The target is a DUF5678 domain-containing protein from Cytophagia, and the sequence used may be a single domain of it. The binder is a 119-residue nanobody, numbered sequentially along its chain.

Target: MINNSSHNWINNNKQRLRYYKRKYIAYTLEDGIIAYNDELQDLPIEAKKIKEHFVVHYVNPLMFKTRILPIHFKTVKTHD

Starting nanobody: EVQLLESGGGLVQPGGSLRLSCAASGRTSLNGEAAWFRQAPGKERELVSEILPSGRTLYADSVKGRFTISRDNSKNTLYLQMNSLKPEDTAVYYCNALILSGFDAPWYWGQGTLVTVSS

Computed backbone of the complex, before any changes:
Amino acid sequence: MINNSSHNWINNNKQRLRYYKRKYIAYTLEDGIIAYNDELQDLPIEAKKIKEHFVVHYVNPLMFKTRILPIHFKTVKTHD
Amino acid sequence: EVQLLESGGGLVQPGGSLRLSCAASGRTSLNGEAAWFRQAPGKERELVSEILPSGRTLYADSVKGRFTISRDNSKNTLYLQMNSLKPEDTAVYYCNALILSGFDAPWYWGQGTLVTVSS
Repeated sequence: MINNSSHNWINNNKQRLRYYKRKYIAYTLEDGIIAYNDELQDLPIEAKKIKEHFVVHYVNPLMFKTRILPIHFKTVKTHD
Repeated sequence: EVQLLESGGGLVQPGGSLRLSCAASGRTSLNGEAAWFRQAPGKERELVSEILPSGRTLYADSVKGRFTISRDNSKNTLYLQMNSLKPEDTAVYYCNALILSGFDAPWYWGQGTLVTVSS
């Protein structure tokens, strides 16, 4: 089932996510970003020190491109 | 209501140092994601530094090695130590924090504190 709050969080926080390009982040709605790592396998180890439940997201640099792509490309799967 | 209040700005010579403080009011805790942003005249607001609940930090490339973000939980206060200041650091500096309020954890912004680096 899609969680609109989690989807909206990424879109609403794009400004700060520019600084996490090419990193995996873990976040919660109540704490914000709680961990980040270049390697996916290391991320949950760090995040679990802070919270038991969190959302993982890869910050793809393409999400910050200008609107020169007139047709959306479904190359990034949003997690719902 | 929750308020974030910055202090510590001022006029300083190139190469100088300043320490900014951001105090959270009320029955709040600065234990979530918290950050400093800055905005120079005519420019978009940009992230300077961020501190995560783990204590891990992130810095904009332009300030790495010169600025240090920290948090004092006993004082519910976020700090930015700014060393080796340059004219390019001139801006209004804003405190920004995610603070749980009822059912939501909205982002809060301070009013800003002006830092001017000039001879």

The site on the target spans helical residues (Asn12, Asn13, Arg16, Tyr19, Tyr20, Glu46 and Ile50), strand residues (Lys23 and Ile33 to Asn37) and a loop from Leu29 to Gly32. No design here has been made or assayed, and all structures and outcomes are computed. Each candidate is built on the current lead, which is initially the starting nanobody.

## Candidate 1

Leu52→Arg in CDR2 and Leu100→Ile in CDR3 are predicted to render the binder far less potent at binding the target. In the lead, Leu52 rests against target Ile33 and Tyr36, while Leu100 only grazes target Glu30. The candidate cannot be placed reliably on the target. A charge on that largely nonpolar patch is a plausible cause, but the changes are not separated, and neither is kept.

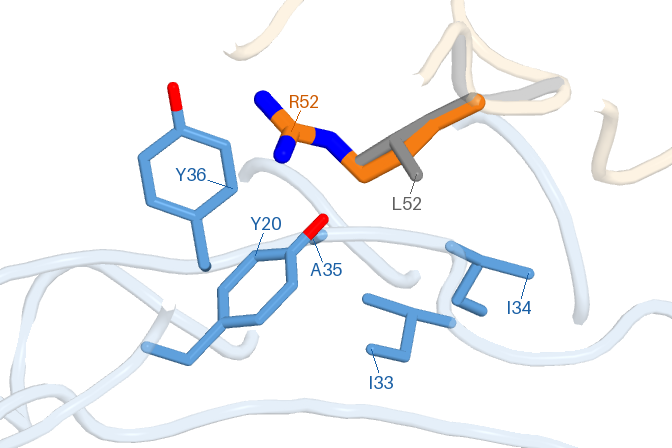
Leu52→Arg, overlaid on the earlier pose near target Ile33 and Tyr36, with the old side chain gray, the new one orange and target residues blue. These views use one predicted model apiece and draw its polar contacts as dashes; the text follows the consensus of the predictions, so the two can differ.

## Candidate 2

Glu33→Leu in CDR1, with Arg56→Asn and Leu58→Asn in CDR2, gives much weaker predicted binding than the current lead. Binder Glu33 forms a salt bridge with target Arg16 and hydrogen-bonds to the backbone of target Asp31 and Ile33. Arg56 engages target Tyr36 and Glu46, and Leu58 lies against target Tyr19 and Tyr20. No dependable binding mode emerges, and the loss cannot be assigned to any one change. All three are dropped.

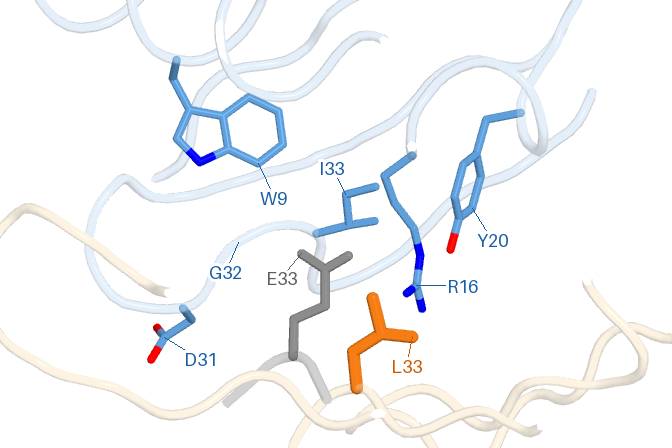
Glu33→Leu, shown with target Arg16, Asp31, Gly32 and Ile33.

## Candidate 3

Asn96→Asp in CDR3 is predicted to be highly detrimental to binding. Asn96 hydrogen-bonds to target Arg16, so an aspartate might seem well placed for a salt bridge, yet the modelled complex becomes uncertain. Binder Glu33 and Glu50 already pair with that arginine, and another acid may crowd the area with negative charge. Asn96 stays.

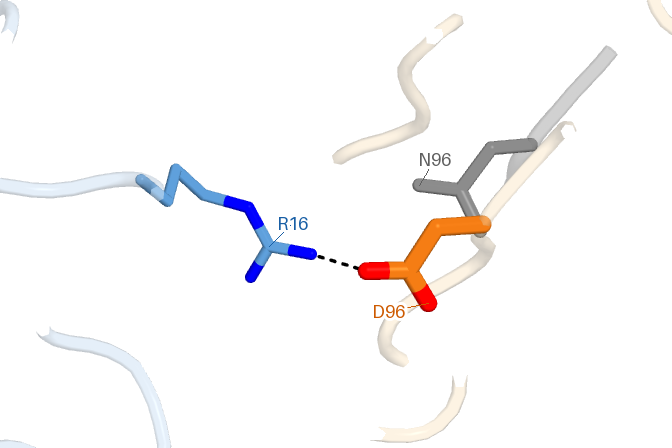
Asn96→Asp beside target Arg16.

## Candidate 4

With Arg56→Gly in CDR2 and Leu100→Val and Asp104→Lys in CDR3, the binder is expected to hold the target more loosely. Glycine removes the side chain that hydrogen-bonds to target Tyr36 and pairs with target Glu46. Leu100 has only marginal contact in the lead, and Asp104 has none that persists. The new arrangement is too uncertain to show which change matters, and the lead stands.

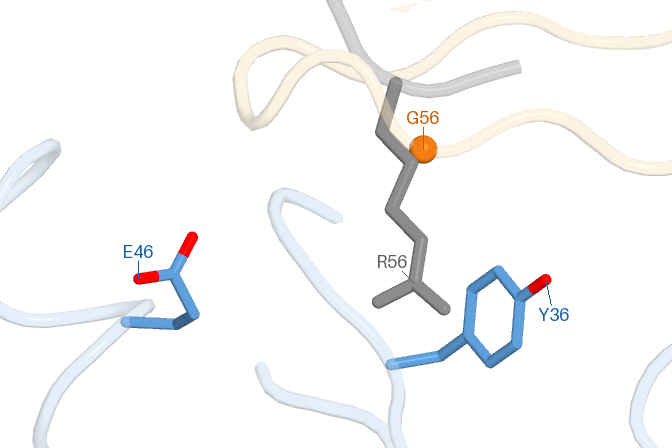
Arg56→Gly, shown with target Tyr36 and Glu46.

## Candidate 5

Ala35→Lys in CDR1 renders the binder far less potent in the prediction. Binder Ala35 sits just within reach of target Arg16. The candidate has no reliable pose, but a long, positive side chain could both crowd and repel that arginine. The alanine is retained.

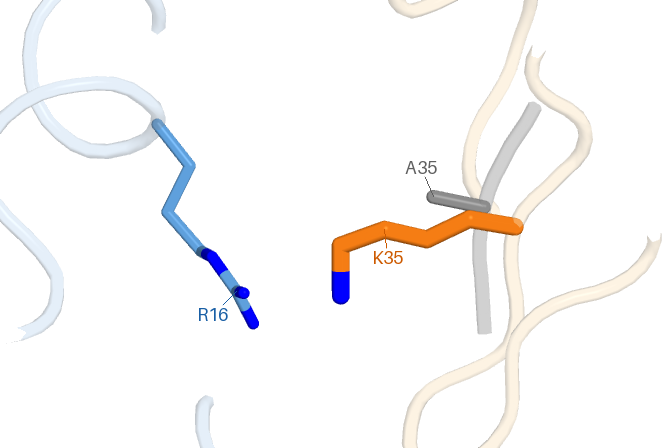
Ala35→Lys beside target Arg16.

## Candidate 6

Against the current lead, Leu98→Asn in CDR3 is computed to bind much more weakly. Leu98 leans on target Glu30 and Asp31, whereas the asparagine variant does not settle into a trustworthy pose. Asparagine may fit this loop poorly in this background, though no new contacts are available to confirm it. The change is discarded.

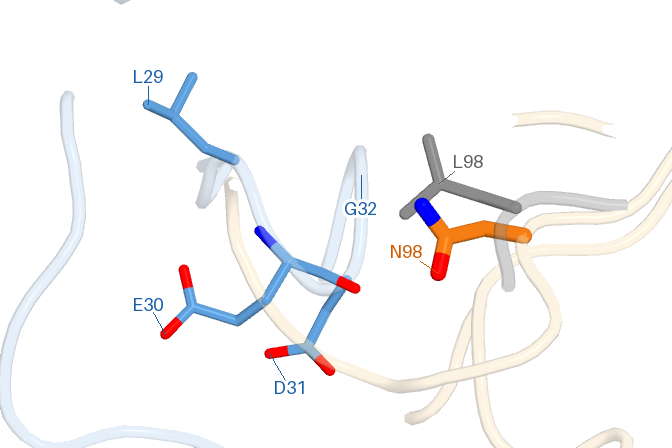
Leu98→Asn, overlaid on the earlier pose beside target Leu29 to Gly32.

## Candidate 7

Gly32→Arg in CDR1 is predicted to be highly beneficial for binding. The glycine only brushes target Asp31. Arginine lies against that residue, forms a salt bridge with it and hydrogen-bonds to the backbone of target Glu30. Binder Pro53 also gains contact with target Ile50. A long, positive side chain complements the acidic loop, which probably explains the gain. This candidate becomes the current lead.

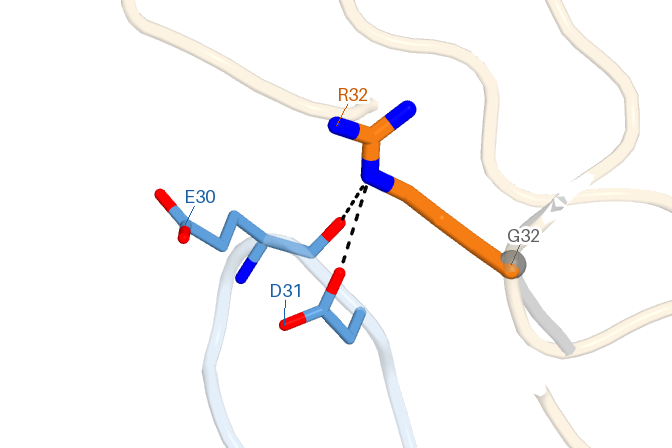
Gly32→Arg beside target Glu30 and Asp31.

## Candidate 8

Once Glu33→Gln in CDR1 and Phe103→Gly in CDR3 are introduced, the modelled binder grips the target more tightly. Gln33 gives up the salt bridge and packing with target Arg16. It keeps the hydrogen bonds to the backbone of target Asp31 and Ile33, and still lies against target Gly32 and Ile33. Position 103 has no lasting contact before or after.

That salt bridge is evidently dispensable here. Removing an acid near the acidic loop may help, as may a change in CDR3 shape, but neither is tested alone. Both changes enter the lead.

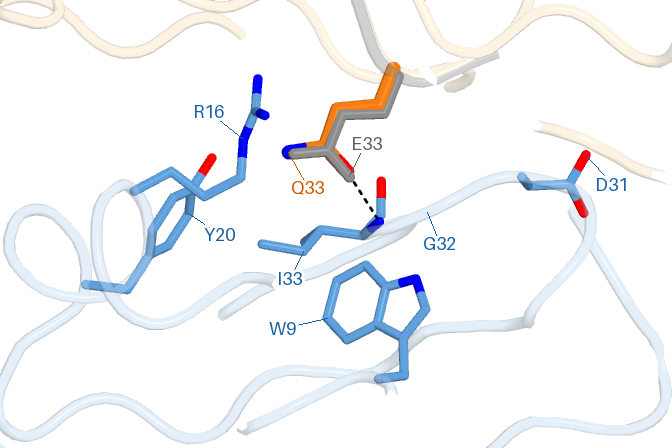
Glu33→Gln, shown with target Arg16, Asp31, Gly32 and Ile33.

## Candidate 9

Gly102→Asp in CDR3 leaves the binder's predicted potency about the same. Neither residue makes sustained contact with the target, consistent with a position outside the interface. The lead keeps Gly102.

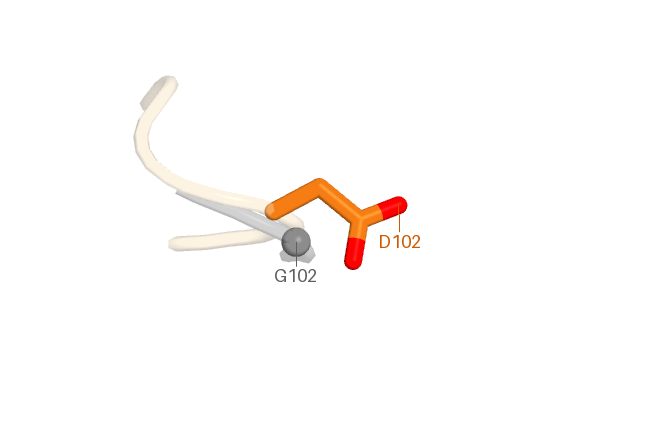
Gly102→Asp, with no target residue near enough to be drawn.

## Candidate 10

Ala105→Gly in CDR3 gives weaker computed binding than the current lead. The alanine touches target Glu30, and glycine loses that contact. Glycine also allows more backbone motion, so a looser CDR3 may contribute. The change is not kept.

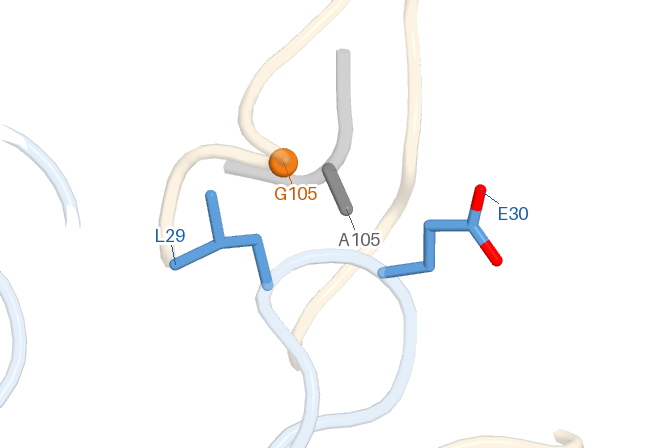
Ala105→Gly near target Leu29 and Glu30.

## Candidate 11

Arg56→Phe in CDR2 is likely to be neutral for predicted binding. The ring lies against target Tyr36 and Glu46 but cannot make the arginine's hydrogen bonds or salt bridge. Binder Leu52 gains contact with target Ile34 and Ala35, and binder Ser54 gains a backbone hydrogen bond to target Ile34, while Gln33 loses its own to target Asp31. The gains and losses appear to balance, and Arg56 remains.

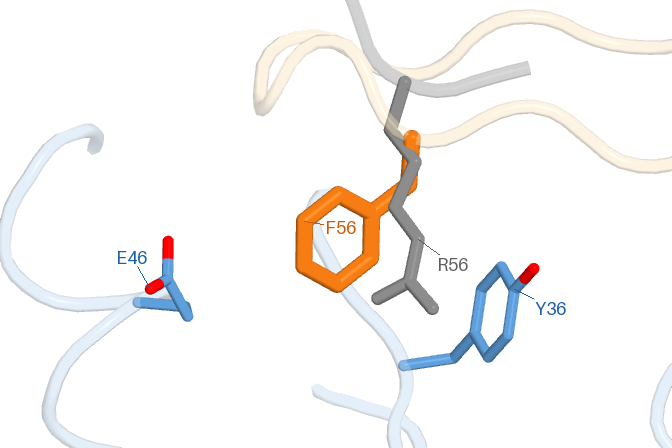
Arg56→Phe beside target Tyr36 and Glu46.

## Candidate 12

With Leu98→Ser, Gly102→Asp and Ala105→Pro in CDR3, the binder is expected to bind far more loosely. Ser98 trades packing on target Asp31 for a hydrogen bond to the backbone of target Glu30. Pro105 loses the alanine's contact with Glu30, and Asp102 stays clear of the target. Farther away, framework Leu47 loses its backbone hydrogen bond to target Tyr19, and Ser54 loses contact with target Ile50. These distant losses suggest a disturbed fit across the site. The lead is unchanged.

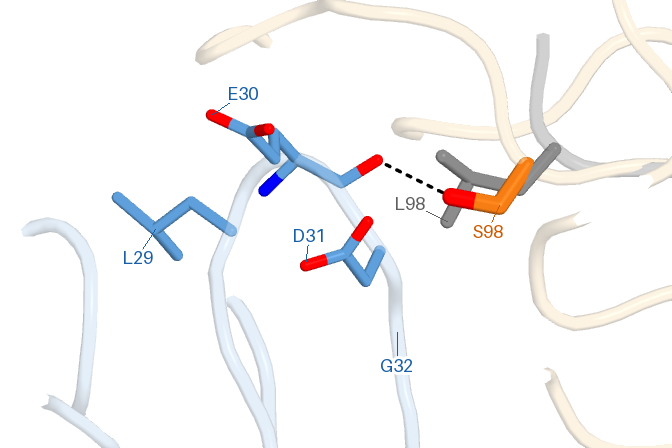
Leu98→Ser beside target Leu29 to Gly32.

## Candidate 13

Leu98→Ser, Leu100→Thr and Ala105→Pro in CDR3 are predicted to render the binder more potent. Ser98 and Pro105 no longer make steady contact with the target, and Thr100 only skims target Glu30, but the binder shifts on the site. Arg32 exchanges its hydrogen bond to the Glu30 backbone for a salt bridge with that residue. Framework Phe37 gains contact with target Tyr19, and Leu52 with target Ile34. Gln33 loses its backbone bond to target Asp31 and its contact with target Gly32.

The benefit seems to come from this repositioning. Candidate 12 shares Ser98 and Pro105, so their effect appears to depend on positions 100 and 102. All three changes are carried into the lead.

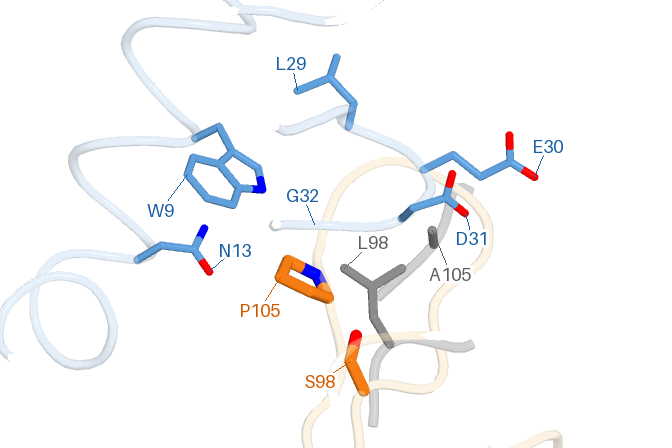
Leu98→Ser and Ala105→Pro, shown with target Asn13 and Leu29 to Gly32.

## Candidate 14

Compared with the current lead, Asn96→Leu in CDR3 is much weaker in predicted binding. Leucine cannot hydrogen-bond to target Arg16 and hardly reaches it, and binder Phe37 also loses contact with that arginine. Together with the aspartate result, this suggests that the position needs a polar but uncharged side chain. Asn96 is retained.

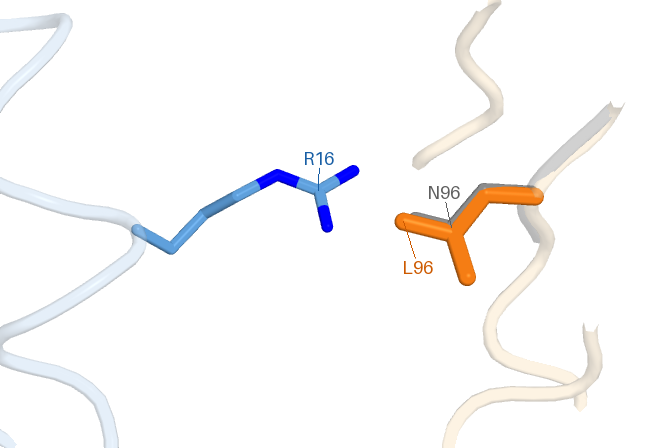
Asn96→Leu beside target Arg16.

## Candidate 15

Gln33→His in CDR1 is computed to be highly detrimental to binding. Glutamine lies against target Ile33 and hydrogen-bonds to its backbone, whereas histidine only glances off target Asp31, Gly32 and Ile33. Neighboring Arg32 loses its salt bridge with target Glu30 and its packing on Asp31, and Leu52 loses contact with target Ala35. A new hydrogen bond from binder Asp104 to target Asn13 does not compensate. The rigid ring probably cannot match glutamine's reach and geometry, and the change is dropped.

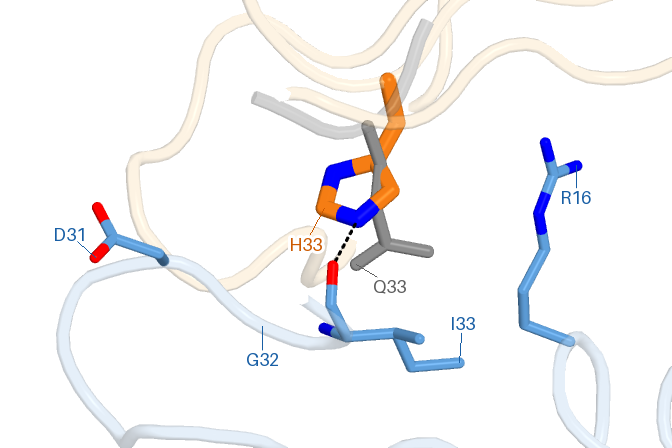
Gln33→His, shown with target Arg16, Asp31, Gly32 and Ile33.

## Candidate 16

With Pro105→Asn in CDR3, the binder is predicted to bind much as before. Asparagine adds a hydrogen bond to the backbone of target Glu30, where proline has no stable contact. The bond may be offset by the loss of proline's rigidity. Pro105 stays.

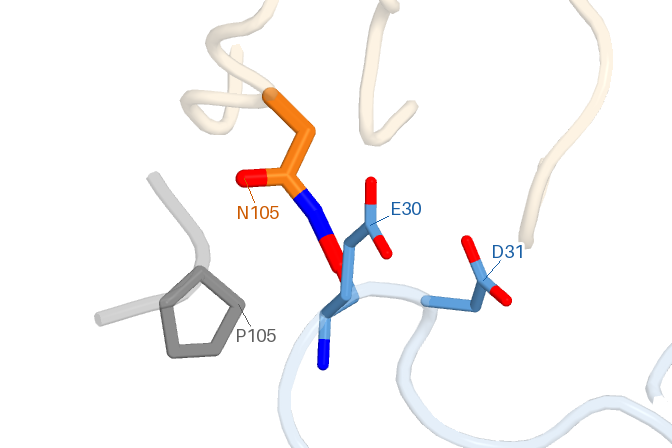
Pro105→Asn near target Glu30 and Asp31, with the old binder overlaid on the new pose.

## Candidate 17

Arg56→Gly in CDR2 renders the binder neither more nor less potent in the prediction. Glycine loses the packing and hydrogen bond with target Tyr36 and the salt bridge with target Glu46. As with phenylalanine, these polar contacts seem to add little, perhaps because water competes for them. The loss in candidate 4 may therefore reflect its other changes or its earlier background. The lead keeps Arg56.

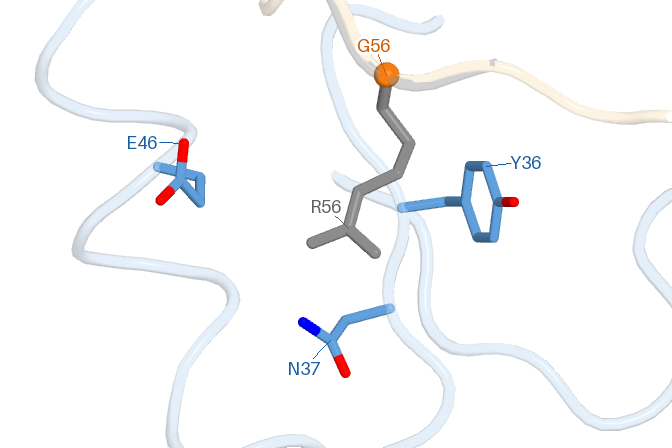
Arg56→Gly, shown with target Tyr36, Asn37 and Glu46.

## Final design and requirements of the site

The best design overall is candidate 13, which carries Gly32→Arg, Glu33→Gln, Leu98→Ser, Leu100→Thr, Phe103→Gly and Ala105→Pro. Its predicted binding is far better than that of the starting nanobody, and its interface is modelled with confidence.

Final nanobody: EVQLLESGGGLVQPGGSLRLSCAASGRTSLNRQAAWFRQAPGKERELVSEILPSGRTLYADSVKGRFTISRDNSKNTLYLQMNSLKPEDTAVYYCNASITSGGDPPWYWGQGTLVTVSS

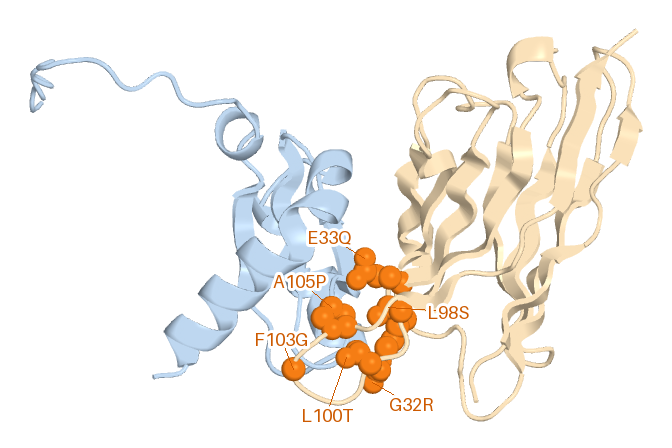
The final complex, with the target pale blue, the binder pale orange and the side chains that differ from the start as orange spheres.

The predictions favor a long, positive side chain at binder position 32, where arginine pairs with target Glu30 and Asp31. Beside it, they favor a flexible hydrogen-bonding residue such as Gln33 against the backbone of target Ile33. Target Arg16 is best met by the neutral amide of Asn96, alongside binder Glu50, Phe37 and Trp107.

The final model also has broad nonpolar contact. Binder Leu52 and Pro53 cover target Ile33 to Ala35 and Ile50, while binder Phe37, Leu47 and Leu58 meet target Tyr19, with Leu58 also reaching Tyr20, Lys23 and Tyr36. None of these is changed alone, so the case for keeping them rests mainly on their contacts.

Binder positions 56 and 102 tolerate the single changes tried, and residues 98 to 105 are best judged in combination. The predictions argue against aspartate or leucine at 96, lysine at 35, histidine at 33, asparagine at 98 and glycine at 105, each in the background where it is tried.